# Side-chain swaps in a minibinder against a halocyanin domain

The surface covered by the binder consisted mainly of loops on a halocyanin domain-containing protein from unclassified Halobacteriales. The binder was a helical miniprotein of 81 residues. All structures and changes in binding described here were computed, not measured.

Target sequence, possibly a single domain of the protein: MGDSTPNRRRLLAAIGAVGTVGLGGCSSGGESTSNRSPAERLSAFLAEGRSARGYEGLVDATGREELVIEVGAESGLAFAPAGVRISTGTTVSWQWTGRGGQHNVASVSESAFEFQSGNPQLTREPFEQSFSEQGVGLYVCRPHRGVGMKGGLIVE

Starting binder sequence: DEELEELLKADDPDEAVFPRMVREMNNLPLNGMPIEEWDRKYRKAKAVMKRFVKRLPAAKDSFEAVLESVKEMRKIKEEQQ

Here is the predicted structure of the unmutated complex.
Amino acid sequence: MGDSTPNRRRLLAAIGAVGTVGLGGCSSGGESTSNRSPAERLSAFLAEGRSARGYEGLVDATGREELVIEVGAESGLAFAPAGVRISTGTTVSWQWTGRGGQHNVASVSESAFEFQSGNPQLTREPFEQSFSEQGVGLYVCRPHRGVGMKGGLIVE
Amino acid sequence: DEELEELLKADDPDEAVFPRMVREMNNLPLNGMPIEEWDRKYRKAKAVMKRFVKRLPAAKDSFEAVLESVKEMRKIKEEQQ
Repeated sequence: MGDSTPNRRRLLAAIGAVGTVGLGGCSSGGESTSNRSPAERLSAFLAEGRSARGYEGLVDATGREELVIEVGAESGLAFAPAGVRISTGTTVSWQWTGRGGQHNVASVSESAFEFQSGNPQLTREPFEQSFSEQGVGLYVCRPHRGVGMKGGLIVE
Repeated sequence: DEELEELLKADDPDEAVFPRMVREMNNLPLNGMPIEEWDRKYRKAKAVMKRFVKRLPAAKDSFEAVLESVKEMRKIKEEQQ
């Protein structure tokens, strides 16, 4: 059940083969002027309101089979890394540190992917998602979005 | 839970107590506690923190951030019921 795209309506992206050609334009509005580049969308999200805690620039994790994101990094109110690039097929594992209070991982409405870890918790088993389609995932810790606990990932 | 009750008894919280109160309010349980008890603890903690912020205005932003966080936690708790 760790599928990264449980609710994404864009069926065109469900075909992994589209990613191999890099011609996402044949399907769509992903690069339109209304949808800024992936890096611009992620950067804008992380800067909006309270700037994302711990964001020090986009981390390149493309080519990896697995990526760990800490939940409760820094003083406990950050995701680390807060912004990443990954390849399709990467499994992302959010792992709770036990710091900063109760946290969750919840995609926002602007996210290309829909995922959520559930109720905020101090600790829990890792929350894993595999991302099989290109797009920009945007998420927050619901209790702490107002203090900048948010993150994003570019799947390419 | 019992740590929050002890903090709430502080007559005159100092700078060392305030960060602990923030931590304890962020940790109010979402599971297992009836929402009435949760609300009661929240209201008591809020009142104590308001008195502290009057004495240390620099804590105002942190206090407001905690209120927003706890309001969201209450929404989550209501969604579970």

At the start, binder helix 4 lay against target residues N119, P120, R142 and P143, while a binder loop reached target Q102 and P120. Each new design was made from, and compared with, the best one so far, called the working design.

## E72V

Predicted binding strength for the E72V variant was lower than for the starting design. Binder E72, in helix 4, had rested against target R142 and formed a salt bridge with it. The variant could not be placed reliably on the target, plausibly because the short, neutral valine cannot pair with arginine. Glutamate was retained.

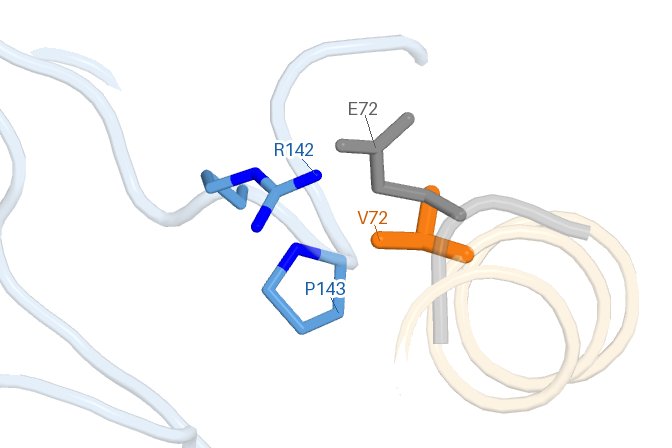
E72V beside target R142 and P143, with the old side chain in gray, the new one in orange and target residues in blue. In every panel, a dashed line is a polar contact in that particular model; the discussion ignores those that don't recur across predictions.

## F63I

In the F63I variant, the modelled interaction with the target was essentially preserved. Neither side chain made lasting contact with the target from this helix 4 position, and the swap was not adopted.

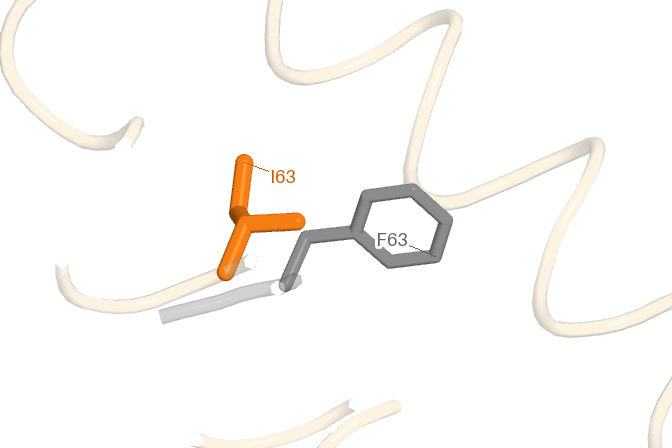
F63I, with no target residue near enough to draw.

## S62D

Under S62D, predicted affinity rose sharply. Binder S62, in helix 4, had no stable partner, whereas aspartate formed a salt bridge with target R50. Elsewhere, binder F18 settled against target R53 and V147, and binder N26 gained a hydrogen bond to the backbone of target G100, although binder L28 lost its backbone bond to target Q102. The new charge pair probably anchored a pose that engaged helix 2. This became the working design.

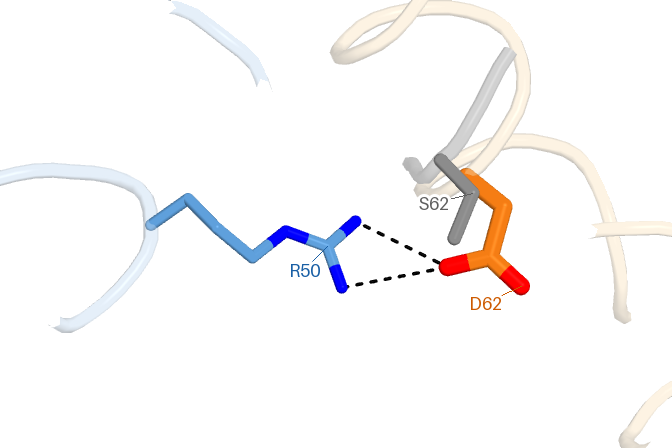
S62D and target R50, with the old binder laid onto the new pose.

## E79Q

Computed binding strength for E79Q was far lower than for the working design. The salt bridge from binder E79, in helix 4, to target R142 became a hydrogen bond. Glutamine has nearly the shape of glutamate, so the loss pointed to the charge itself. The swap was dropped.

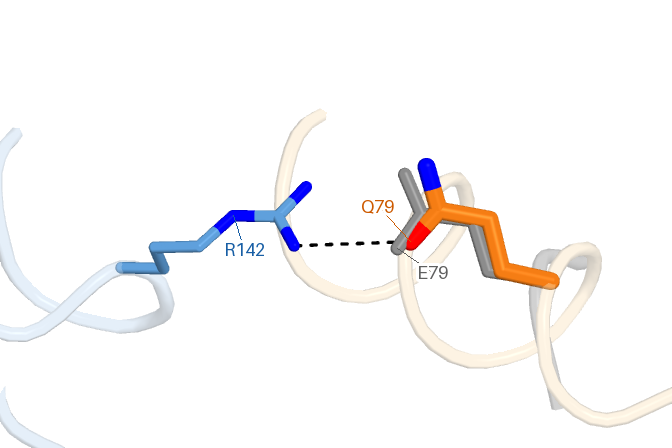
E79Q next to target R142.

## F18L/L30W

In the F18L/L30W variant, the predicted interaction was greatly weakened. Binder F18, in helix 2, had lain against target R53 and V147, and binder loop residue L30 against target P120 and P143. No dependable model of the new complex emerged. Either removal of the ring or crowding by tryptophan could have been responsible, and neither swap was kept.

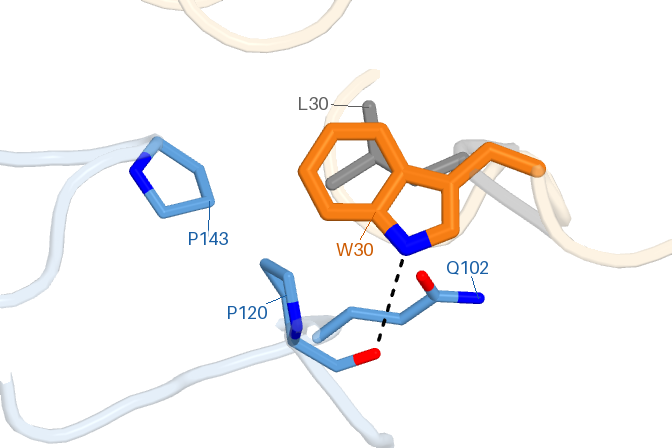
L30W among target Q102, P120 and P143.

## F18Y

Under F18Y, expected affinity fell steeply. Tyrosine did not maintain phenylalanine's contacts with target R53 and V147. Binder N26 also lost its hydrogen bonds to target G100 and H144, and binder L30 left target P143. The added hydroxyl may have been hard to accommodate where the nonpolar ring had fitted, shifting the binder. Phenylalanine stayed.

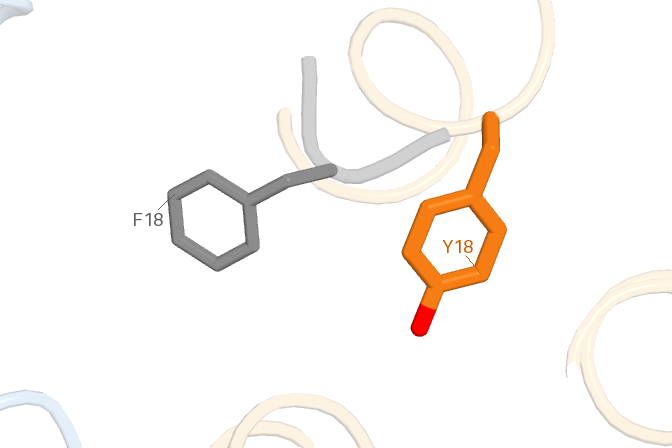
F18Y, with the old binder laid onto the new pose and no target residue close enough to show.

## M25K

Modelled binding strength for M25K was much lower than for the working design. Binder M25, in helix 2, had leaned on target H144, but the lysine variant had no trustworthy bound position. A charged tip probably suited this site less well than methionine's nonpolar chain, and the swap was rejected.

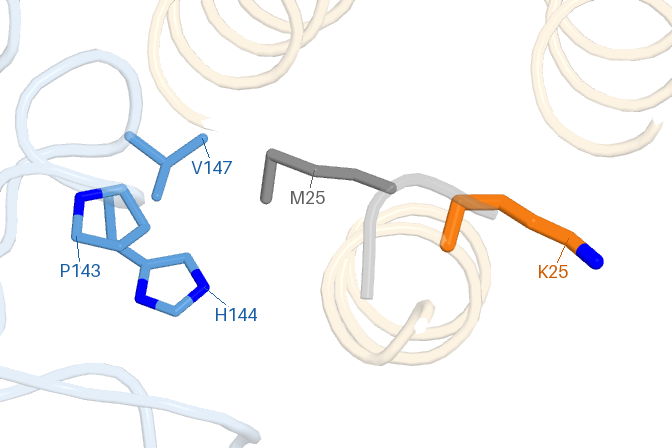
M25K near target P143, H144 and V147.

## E24L

In the E24L variant, the computed interaction was weakened. Neither residue at this helix 2 position engaged the target consistently, so the contacts did not explain the loss. The working design was unchanged.

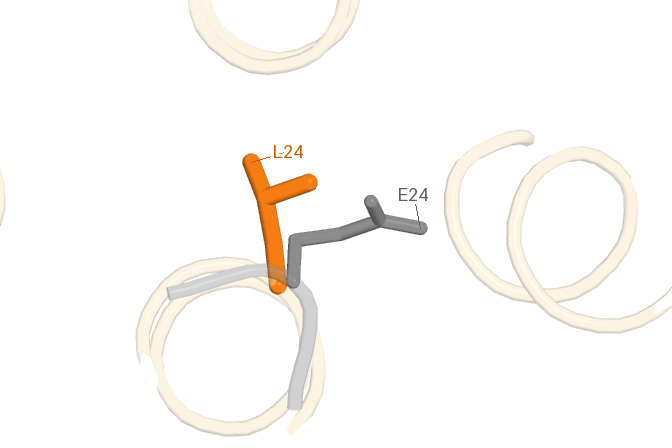
E24L, with no target residue within drawing range.

## I76L

Under I76L, predicted affinity held roughly steady. Binder I76, in helix 4, had touched target P120, R142 and P143, and leucine kept R142 and P143. A similar hydrophobic side chain apparently sufficed even without P120, but isoleucine was retained.

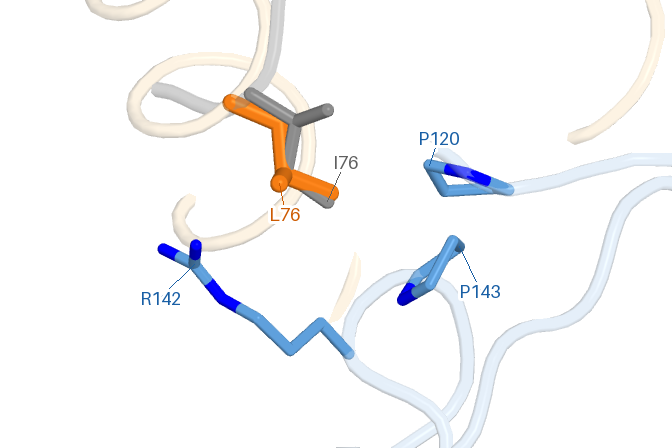
I76L with target P120, R142 and P143.

## L30I

Expected binding strength for L30I was lower than for the working design. Isoleucine kept the loop's contacts with target P120 and P143 and added a backbone hydrogen bond to target Q102. Binder N26 gained contacts with target H144 and V147 but lost its bond to G100, and binder F18 came away from target R53 and V147. Branching next to the backbone may have altered the loop at a net cost to helix 2. Leucine stayed.

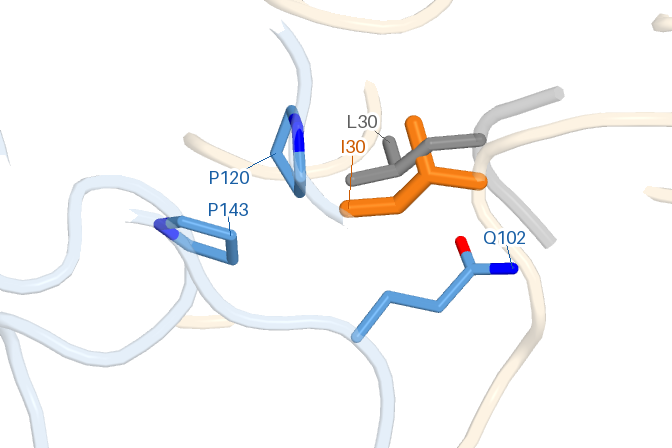
L30I beside target Q102, P120 and P143.

## M25E

In the M25E variant, the modelled interaction was severely weakened. Glutamate hydrogen-bonded to target H144, where methionine had packed, and binder E72 gained contact with target P143. However, binder N26 lost its bonds to target G100 and H144, and binder L30 lost contact with P143. As with lysine, the cost of partly burying a charge was a likely cause. The swap was discarded.

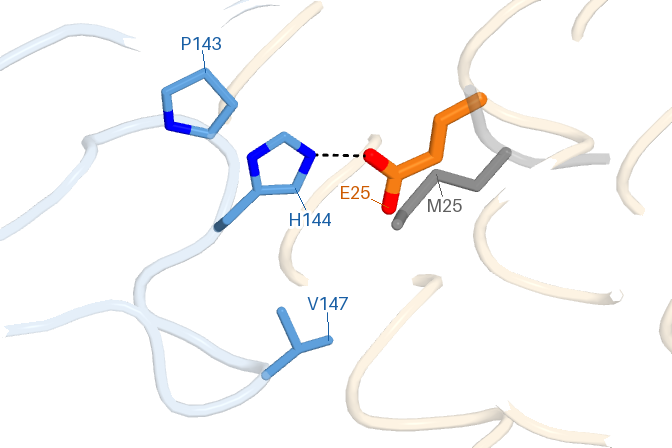
M25E near target P143, H144 and V147.

## L30P

Under L30P, computed affinity dropped sharply. Binder L30 had covered target P120 and P143, whereas the variant's placement was uncertain. Proline has less reach and restricts the backbone, so, like isoleucine, it may have disturbed a loop shape that suited leucine. It was not carried forward.

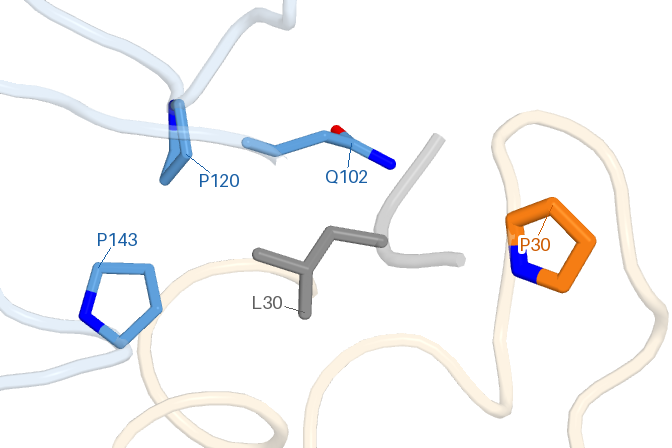
L30P laid onto the earlier design's pose, with target Q102, P120 and P143.

## D14T/Q80N

Predicted binding strength for D14T/Q80N was higher than for the working design. Binder position 14, in helix 2, had no persistent target contact before or after. In helix 4, Q80 had hydrogen-bonded to target N119, which the shorter asparagine only grazed, and binder L30 lost contact with target P143. These changes did not account for the gain, and neither swap could be credited alone. Both entered the working design.

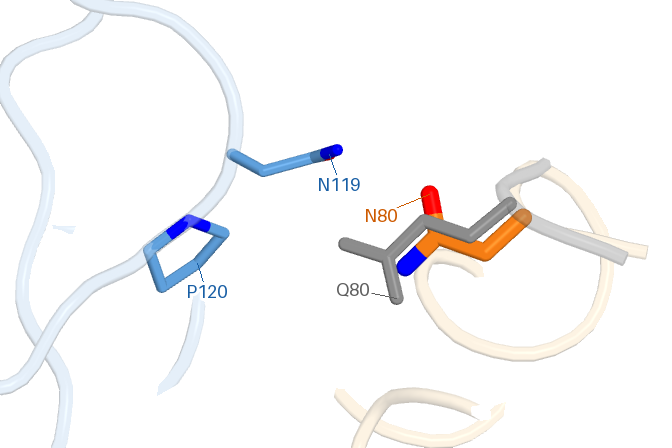
Q80N next to target N119 and P120.

## M25K/I35L

In the M25K/I35L variant, the computed interaction was greatly weakened. Binder M25 by now only brushed target P143, H144 and V147. Lysine formed hydrogen bonds to H144 and the P143 backbone, while binder S69 lost its bond to the backbone of target V147. Binder position 35, in helix 3, had no lasting target contact with either residue. The earlier results cast suspicion on lysine, but this design did not separate the swaps. Neither was kept.

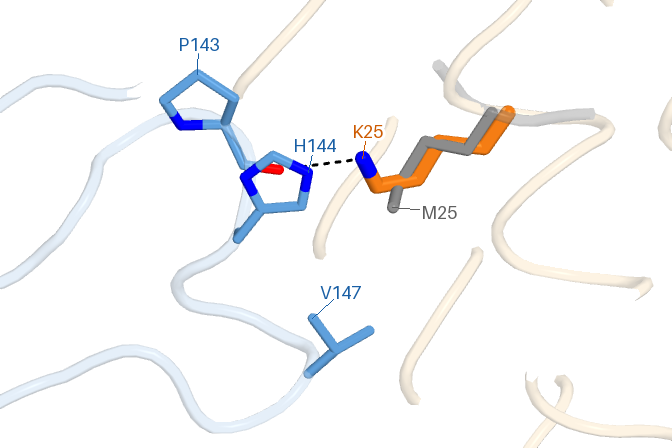
M25K in the double variant, with target P143, H144 and V147.

## M25K

Under M25K alone, made this time with D14T/Q80N in place, modelled affinity again fell steeply. Lysine replaced methionine's light contacts with hydrogen bonds to target H144 and the P143 backbone, and binder S69 lost its bonds to the backbone of target G146 and V147. Lysine was thus sufficient for a large loss. Its new bonds probably could not repay the partly buried charge and the disturbance to S69. Methionine was retained.

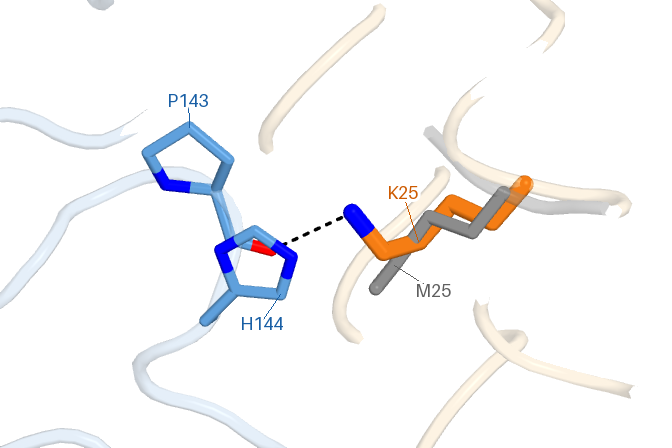
M25K with target P143 and H144, the old binder laid onto the new pose.

## I35L

Expected binding strength for I35L was about level with the working design. Neither side chain held a contact with the target, consistent with lysine having caused the loss in M25K/I35L. The swap was not adopted.

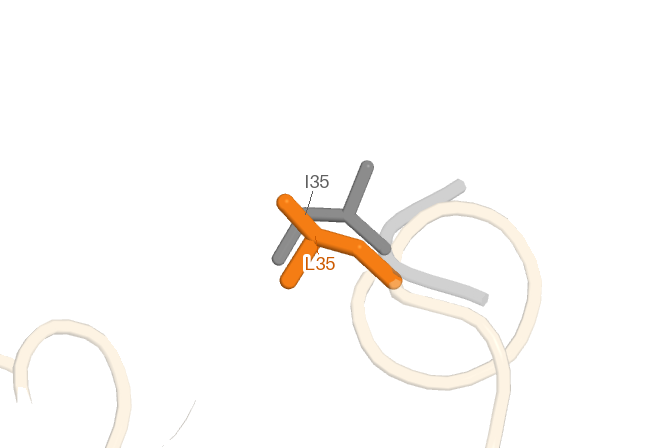
I35L, with no target residue near enough to appear.

## P19L

In the P19L variant, the predicted interaction was strengthened. Binder P19, in helix 2, had made no stable contact, whereas leucine reached target S75. Binder E15 also gained a salt bridge with target R53, and binder A65 came against target R50. Leucine's longer reach, and perhaps a more regular helix without proline, may have improved the fit. The swap was kept.

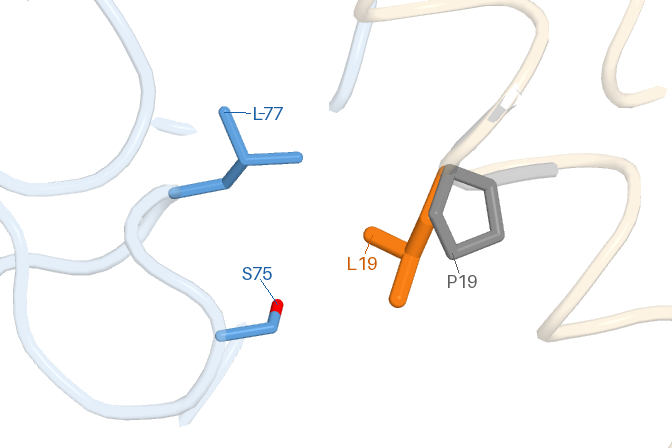
P19L beside target S75 and L77.

## S62D/D14T/Q80N/P19L

The best design overall combined these swaps. It was predicted to bind far more strongly than the starting design, and its interface was modelled with confidence.

Final binder sequence: DEELEELLKADDPTEAVFLRMVREMNNLPLNGMPIEEWDRKYRKAKAVMKRFVKRLPAAKDDFEAVLESVKEMRKIKEENQ

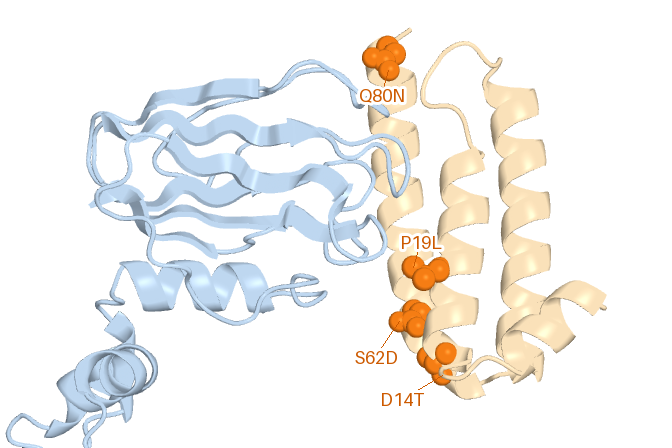
The whole final complex, with the target in pale blue, the binder in pale orange and the side chains that differ from the start as orange spheres.

## What the predictions favored

The predictions favored acidic binder side chains facing the target's arginines: D62 at R50, E72 and E79 at R142, and E15 at R53, although E15 was never varied. Nonpolar binder residues supplied much of the remaining interface. F18 lay against target R53, L77 and V147, L19 against S75, L30 against Q102 and P120, and I76 against P120, R142 and P143. Leucine served about equally well at position 76. The small polar binder residues N26 and S69, also never varied, hydrogen-bonded to the target's loop backbone, and several designs with weaker predicted binding had lost some of those bonds.

The predictions disfavored removing the charge at binder position 72 or 79, tyrosine at 18, isoleucine or proline at 30 and, for unclear reasons, leucine at 24. At position 25, beside target H144, they favored neutral methionine over either charge, even when the charged side chain made new hydrogen bonds.